# Mutating a Minibinder Against a Pentapeptide Repeat Protein

The target is a pentapeptide repeat-containing protein from an Acidobacteriota bacterium, possibly a single domain of it. The site comprises its N-terminal strand and nearby loops.

Target sequence: MLVVEINSYEIEPGAYLKGANLKGAYLFRVNLTRVNLEGANLQGANLTGAYLTGAYLTGANLTRANLEGAHLFRANLTGADLTFMSLTRANLTRANLTRANLEGANLTWANLTRANLTRANLEGTYLTGANLTGANLKGMGADEGTIWPEGLDLEAAGVTFD

Starting binder, 84 residues: DSPDDIVQLLRLTRKSTGKPYLYKLTTRPDGTVSARYLAMEDADLRSTDLADFPDSGLVVEFPAGTAFAELVRRLEAVNDELDQ

This is the structural model for those sequences.
């Protein structure tokens, strides 16, 4: 049985890493299922393919992080800073992205089925090929830089521009 | 180390013995990773100042895209060799 630590933070499923400084951390395909990363600094971290099912990422700083192909089923990303990060091909099914800042983020081919994006900032966000079936987009912000998936019925998805 | 590299302290501790093995992880902009074994005599060191850890000369290189679990597994094999 092995204890694995990065900068004194234990890396395992369900770990309590609230407020942890994991800036730039190498976490490629790491298993962090149900981890608590509330308020953590993950700026620039490499979480490509990471297992984050049910993780708590409320208010985390994921600016410029790489979560390409990450498994974020039912993850809580409420209020997270996701600016300029990559979620290409990520599974965000039923994820909570309420009030998340996704400005400039790349969600190309991401699965956002039933995701909660209420009041999220989607200005400049790349959603080419993303699946938004059943997603809640009420109150989200978008601009001319937002790239929507082809064929999306914005009214049926709940988009309202205020 | 280059100024664009990301440097981290990796600690692997065996629960059966309590013995720690410390590695300096250097992640380069191209995604490759090196792990340099840090020889230490004092198991209570929690320093993140890498100048405190002299170069052991033992470095393991990982191609870009090496899964974290695979990196750990390979370093555990190195730890087994260090115990001999």
């Amino acid at each position: 049985m092995l204890v694995v630590e990065i900068n004194s933070y234990e890396i395992e499923p369900g770990a309590y890493l609230k407020g942890a400084n994991l800036k730039g951390a190498y976490l490629f395909r790491v298993n962090l299922t149900r981890v608590n990363l509330e308020g953590a600094n993950l700026q620039g971290a490499n979480l490509t393919g990471a297992y984050l099912t049910g993780a708590y990422l409320t208010g985390a700083n994921l600016t410029r992080a790489n979560l390409e192909g990450a498994h974020l089923f039912r993850a809580n990303l409420t209020g997270a800073d996701l600016t300029f990060m990559s979620l290409t091909r990520a599974n965000l099914t039923r994820a909570n992205l309420t009030r998340a800042n996704l400005e400039g983020a790349n969600l190309t081919w991401a699965n956002l089925t039933r995701a909660n994006l209420t009041r999220a900032n989607l200005e400049g966000t790349y959603l080419t090929g993303a699946n938004l079936t059943g997603a809640n987009l009420k109150g989200m912000g978008a601009d001319e830089g937002t790239i929507w998936p082809e064929g999306l019925d914005l009214e049926a998805a709940g988009v309202t521009f205020d | 180390d280059s100024p664009d590299d990301i440097v981290q302290l990796l600690r692997l501790t065996r629960k059966s013995t309590g013995k720690p093995y410390l590695y300096k992880l250097t992640t380069r902009p191209d995604g490759t990773v090196s792990a340099r074994y840090l020889a230490m005599e004092d198991a209570d060191l929690r320093s993140t100042d890498l100048a405190d850890f002299p170069d052991s000369g033992l470095v393991v290189e990982f191609p870009a895209g090496t899964a974290f679990a695979e990196l750990v597994r390979r370093l555990e094999a190195v730890n087994d060799e260090l115990d001999q």

The binder's first strand pairs with the target's strand, while its first helix and the preceding loop lie against that strand and the target loop around Tyr26. All structures and outcomes here are computed predictions rather than measurements. Each step mutates the baseline, the best design so far.

## Step 1: Thr66Glu and Glu76Arg

Problem: What do Thr66Glu in the binder's loop and Glu76Arg in its helix do?

Solution: The pair scores far below the baseline. Position 66 keeps its backbone hydrogen bond to target Tyr26, and position 76 still touches target Leu2. These contacts don't explain the loss, and neither mutation can be singled out.

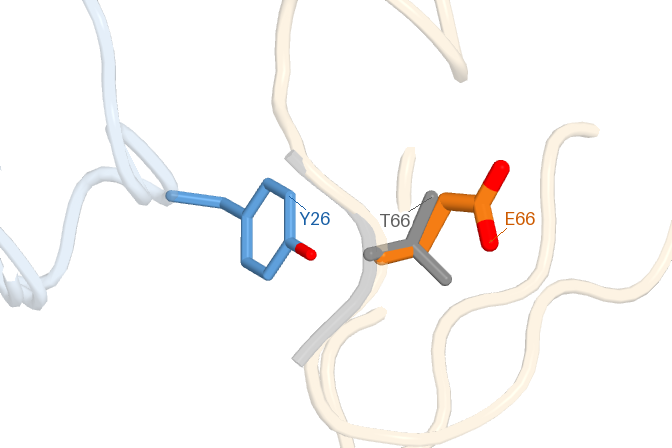
Thr66Glu beside target Tyr26, with the old side chain gray, the new one orange and the target blue. These views use one predicted model apiece and draw its polar contacts as dashes; the description keeps to bonds found in a majority of the models.

## Step 2: Thr13Asp

Problem: How does Thr13Asp fare in the binder's first strand?

Solution: It is predicted to diminish binding sharply. Thr13 pairs backbone to backbone with target Val3, whereas the mutant cannot be placed reliably. Aspartate suits strands less well than threonine, which may undermine the pairing.

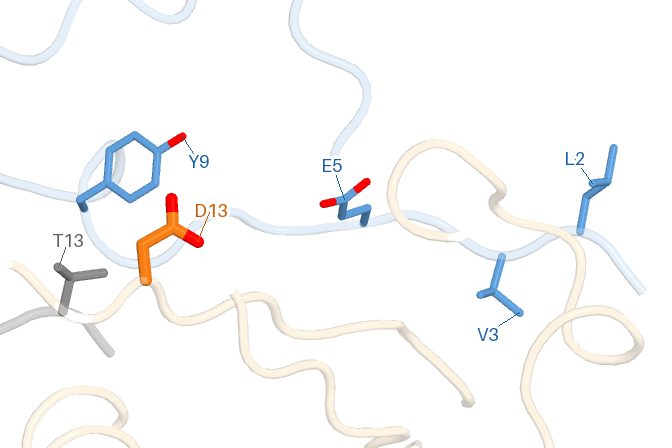
Thr13Asp with target Leu2, Val3, Glu5 and Tyr9.

## Step 3: Leu10Val and Thr66Arg

Problem: What happens with Leu10Val in the strand and Thr66Arg in the loop?

Solution: The design underperforms badly in silico. Either residue at 10 only grazes the target, position 66 keeps its bond to target Tyr26, and binder Leu45 gains contact with target Ser8. The cause is unclear.

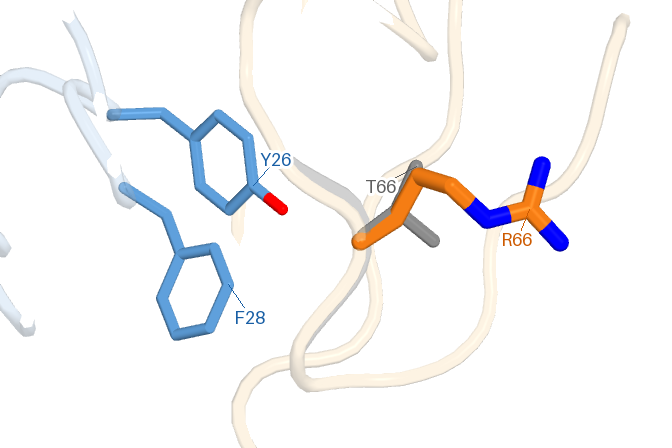
Thr66Arg near target Tyr26 and Phe28.

## Step 4: Ile6Met

Problem: Does Ile6Met, early in the binder's strand, matter?

Solution: Predicted binding is essentially unchanged. Both hydrophobic side chains rest on target Gly24, and the starting design remains the baseline.

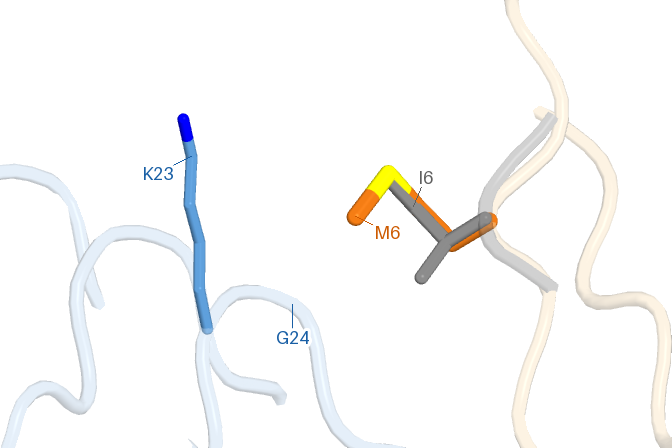
Ile6Met beside target Lys23 and Gly24.

## Step 5: Leu9Asp

Problem: What comes of adding charge to the strand with Leu9Asp?

Solution: It scores level with the baseline and is set aside. Aspartate preserves the backbone bonds to target Asn7 and adds a side-chain bond to that residue's backbone. The cost of shedding water may offset this gain.

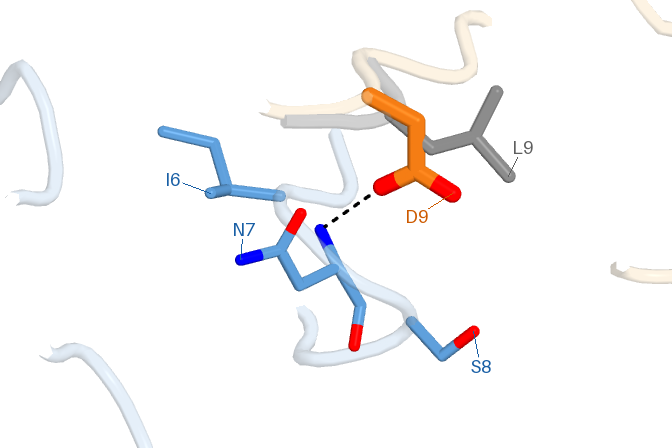
Leu9Asp with target Ile6, Asn7 and Ser8.

## Step 6: Gly65Glu

Problem: How does the binder's loop take Gly65Glu?

Solution: The mutation is predicted to boost binding and joins the baseline. Glycine hardly reaches target Tyr26 and Phe28, while glutamate lies against Phe28, plausibly covering part of the ring with its methylene groups.

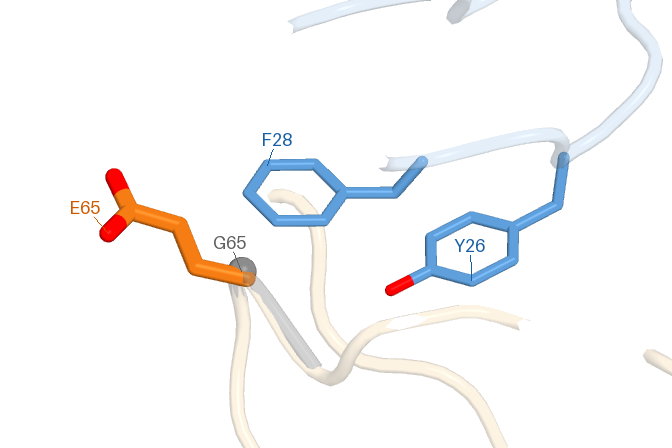
Gly65Glu near target Tyr26 and Phe28.

## Step 7: Leu9Asp

Problem: How does Leu9Asp fare with binder Glu65 in place?

Solution: Again it makes no real difference in silico and is not kept. The same extra hydrogen bond to target Asn7 forms without evident benefit.

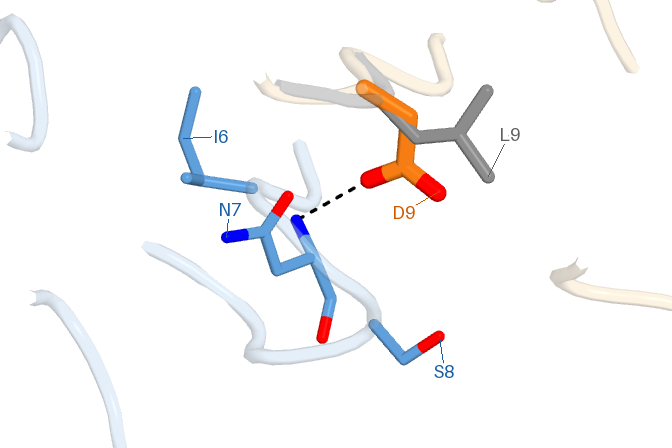
Leu9Asp alongside target Ile6, Asn7 and Ser8.

## Step 8: Phe68Leu

Problem: What does Phe68Leu do in the helix?

Solution: It makes a poorer predicted binder. Phenylalanine contacts target Val4, Ile6, Ile11 and Val30. Leucine retains only Val30, along with the backbone bond to target Phe28, so it seems too small for this hydrophobic patch.

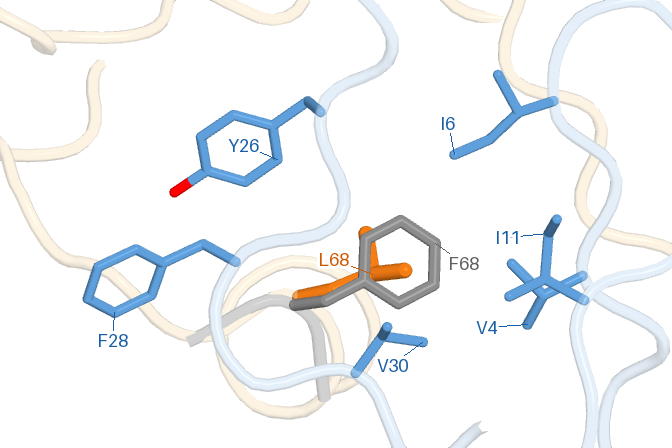
Phe68Leu among target Val4, Ile6, Ile11, Phe28 and Val30.

## Step 9: Glu65Phe

Problem: What if Glu65Phe puts an aromatic ring in the loop?

Solution: The design scores below the baseline. Both residues touch target Phe28, so the contacts offer no explanation, though glutamate's charge or polarity may matter.

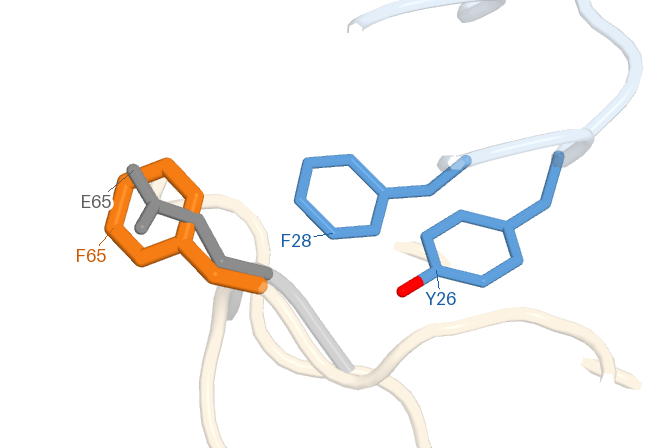
Glu65Phe beside target Tyr26 and Phe28.

## Step 10: Ile6Glu and Leu9Asp

Problem: How do the strand mutations Ile6Glu and Leu9Asp behave together?

Solution: They outperform the baseline in silico, and both carry forward. Binder Glu6 maintains the contact with target Gly24, Asp9 adds its bond to target Asn7, and binder Phe68 picks up target Tyr26. Since Leu9Asp alone is neutral, Ile6Glu appears to contribute, either independently or in combination.

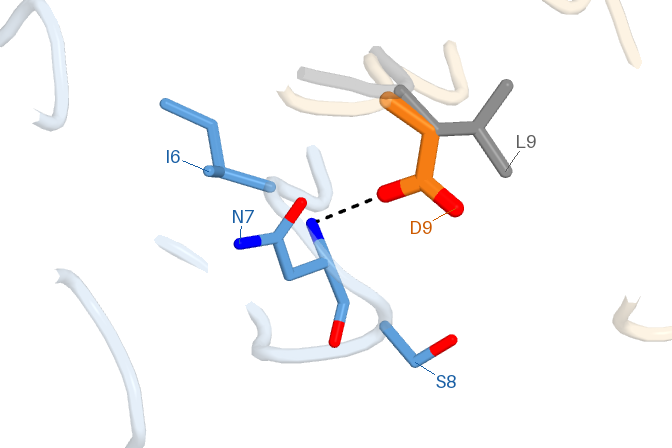
Leu9Asp near target Ile6, Asn7 and Ser8.

## Step 11: Leu10Tyr and Glu65Lys

Problem: What follows from Leu10Tyr in the strand and Glu65Lys in the loop?

Solution: The result is a much poorer predicted binder. Where leucine makes scant contact, tyrosine meets target Ile6 and hydrogen-bonds to the backbone of target Tyr26. Lysine still touches target Phe28. Binder Leu12 loses target Val4, however, and binder Phe68 trades target Tyr26 for Leu27. Disturbed packing or the charge reversal could be responsible.

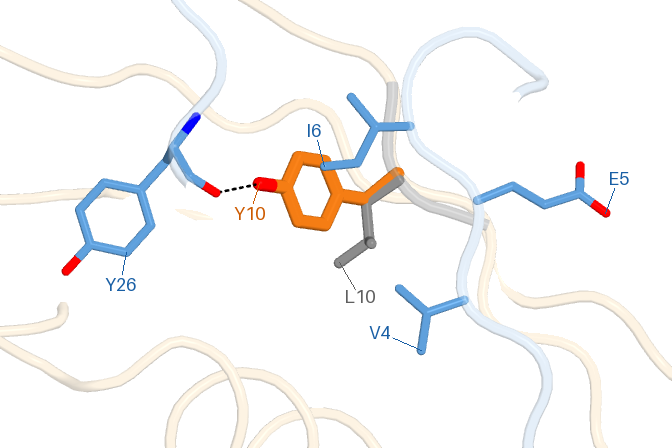
Leu10Tyr with target Val4, Glu5, Ile6 and Tyr26.

## Step 12: Lys15Val

Problem: Does Lys15Val, in the loop after the strand, change anything?

Solution: It roughly ties the baseline, so lysine stays. Valine loses contact with target Val3 but keeps the packing and backbone bond with target Met1, suggesting that the long side chain adds little.

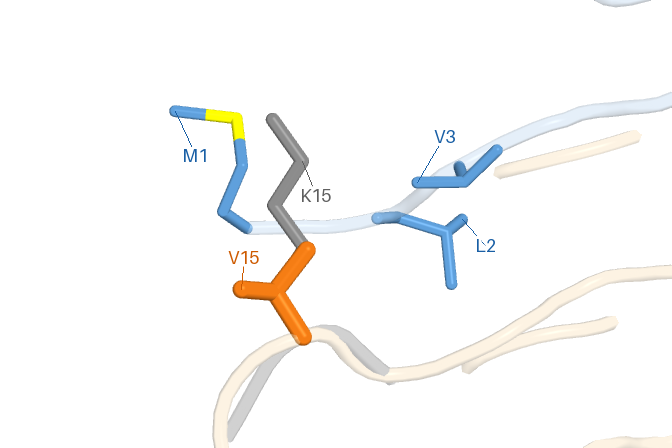
Lys15Val beside target Met1, Leu2 and Val3.

## Step 13: Gln8Asn

Problem: What does shortening a strand side chain with Gln8Asn do?

Solution: The design scores above the baseline and replaces it. Asparagine keeps glutamine's contacts with target Ile6, Asn7 and Ala25 and adds a hydrogen bond to the backbone of target Lys23. Binder Glu6 also gains a salt bridge to that lysine. The shorter amide seems to fit this loop better.

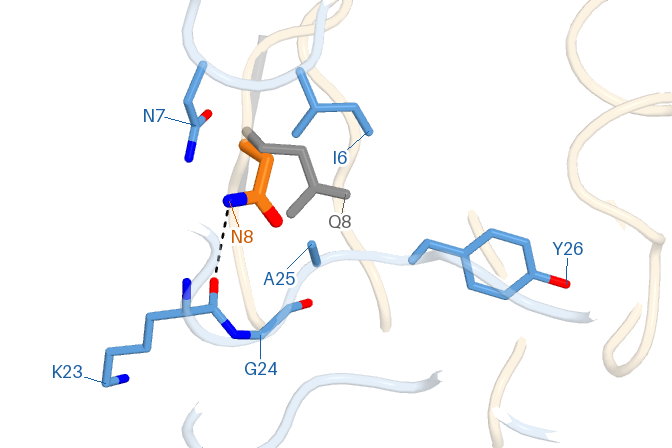
Gln8Asn among target Ile6, Asn7, Lys23 and Ala25.

## Step 14: Glu65Val

Problem: How does the loop respond to Glu65Val?

Solution: The mutation is predicted to diminish binding. Valine touches target Phe28 as glutamate does, again suggesting that hydrophobic contact alone cannot account for glutamate's advantage.

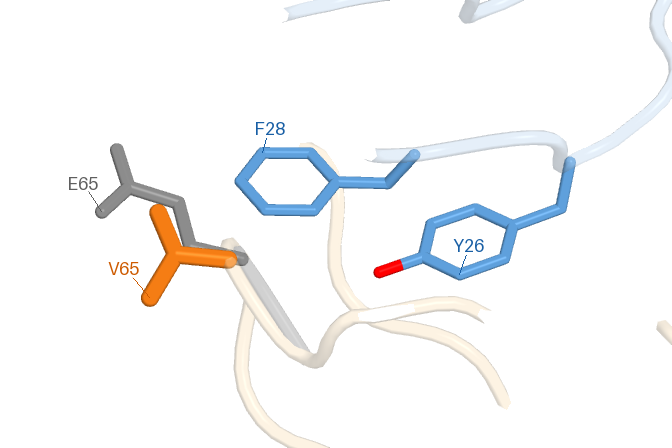
Glu65Val near target Tyr26 and Phe28.

## Step 15: Lys15Val

Problem: What does Lys15Val do now that the binder carries Asn8?

Solution: Predicted binding holds steady, and the baseline stands. As before, the interactions with target Met1 survive while the contact with target Val3 disappears.

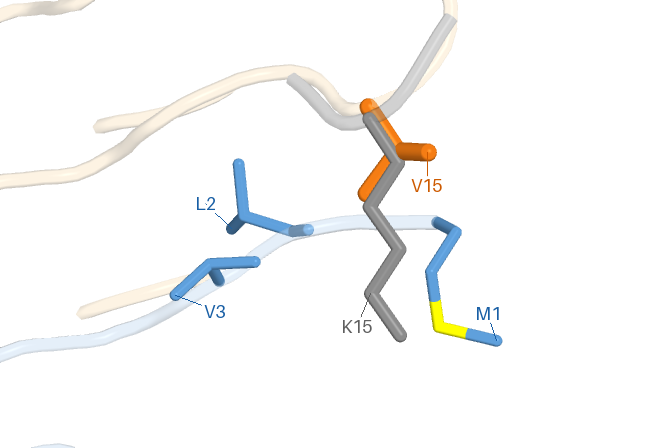
Lys15Val with target Met1, Leu2 and Val3.

## Step 16: Leu12Ile

Problem: Does moving a side-chain branch with Leu12Ile affect the strand?

Solution: It scores about the same and is not adopted. Leucine touches target Leu2 and Val4, isoleucine only Leu2. The lost contact may be minor, or offset by isoleucine's preference for strands.

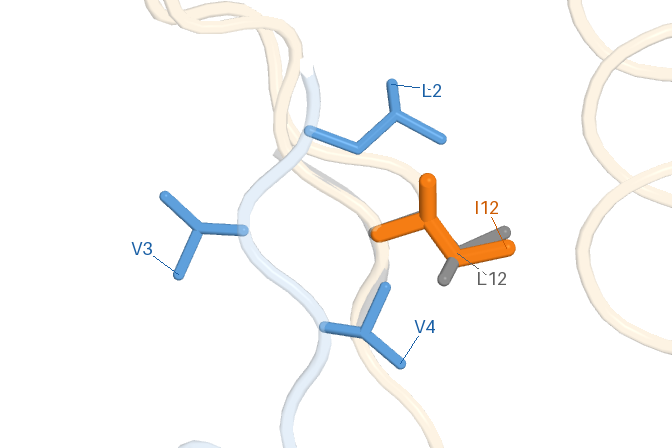
Leu12Ile alongside target Leu2, Val3 and Val4.

## Step 17: Phe68Tyr

Problem: What happens when Phe68Tyr adds a hydroxyl in the helix?

Solution: It underperforms by a wide margin in silico. Tyrosine keeps target Ile6, Ile11, Leu27 and Val30 and the backbone bond to target Phe28, but loses target Val4 and Tyr26. The polar hydroxyl probably fits poorly in these hydrophobic surroundings.

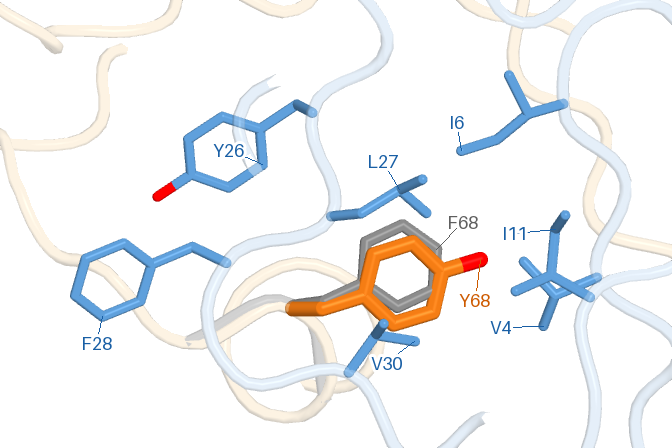
Phe68Tyr among target Val4, Ile6, Ile11, Tyr26, Leu27 and Val30.

## The final design: Ile6Glu, Gln8Asn, Leu9Asp and Gly65Glu

The best design comes from step 13. It is a far better predicted binder than the start, with a confidently modelled interface.

Final sequence: DSPDDEVNDLRLTRKSTGKPYLYKLTTRPDGTVSARYLAMEDADLRSTDLADFPDSGLVVEFPAETAFAELVRRLEAVNDELDQ

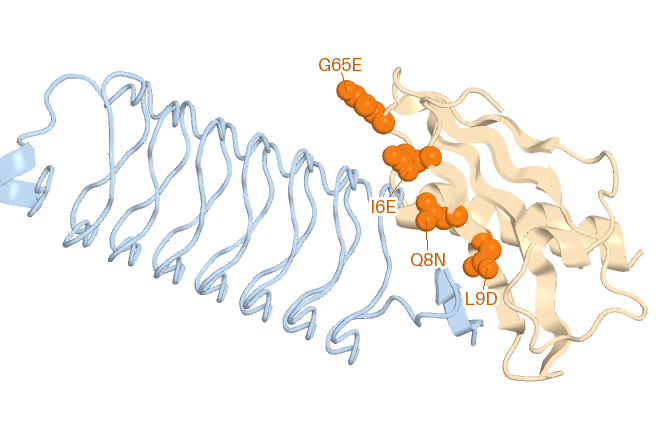
The final complex, with the target pale blue, the binder pale orange and the mutated side chains as orange spheres.

## What this target wants

The predictions favor a binder whose backbone at positions 9, 11, 13 and 15 pairs with target Asn7, Glu5, Val3 and Met1. The side chains at 9, 12 and 15 tolerate the substitutions tried, but aspartate in place of Thr13 is best avoided.

In the helix, they favor phenylalanine at 68 against the hydrophobic patch around target Val4, Ile6, Ile11 and Val30. Smaller leucine scores lower, and more polar tyrosine far lower.

Near the target's loops, they favor a short amide at binder position 8 and glutamate at 6, both engaging target Lys23, with Glu6 tested only alongside Asp9. At 65, beside target Phe28, glutamate outscores glycine, phenylalanine and valine. Mutations at binder positions 10, 66 and 76 warrant caution, though they appear only in pairs that score poorly and their individual effects remain unknown.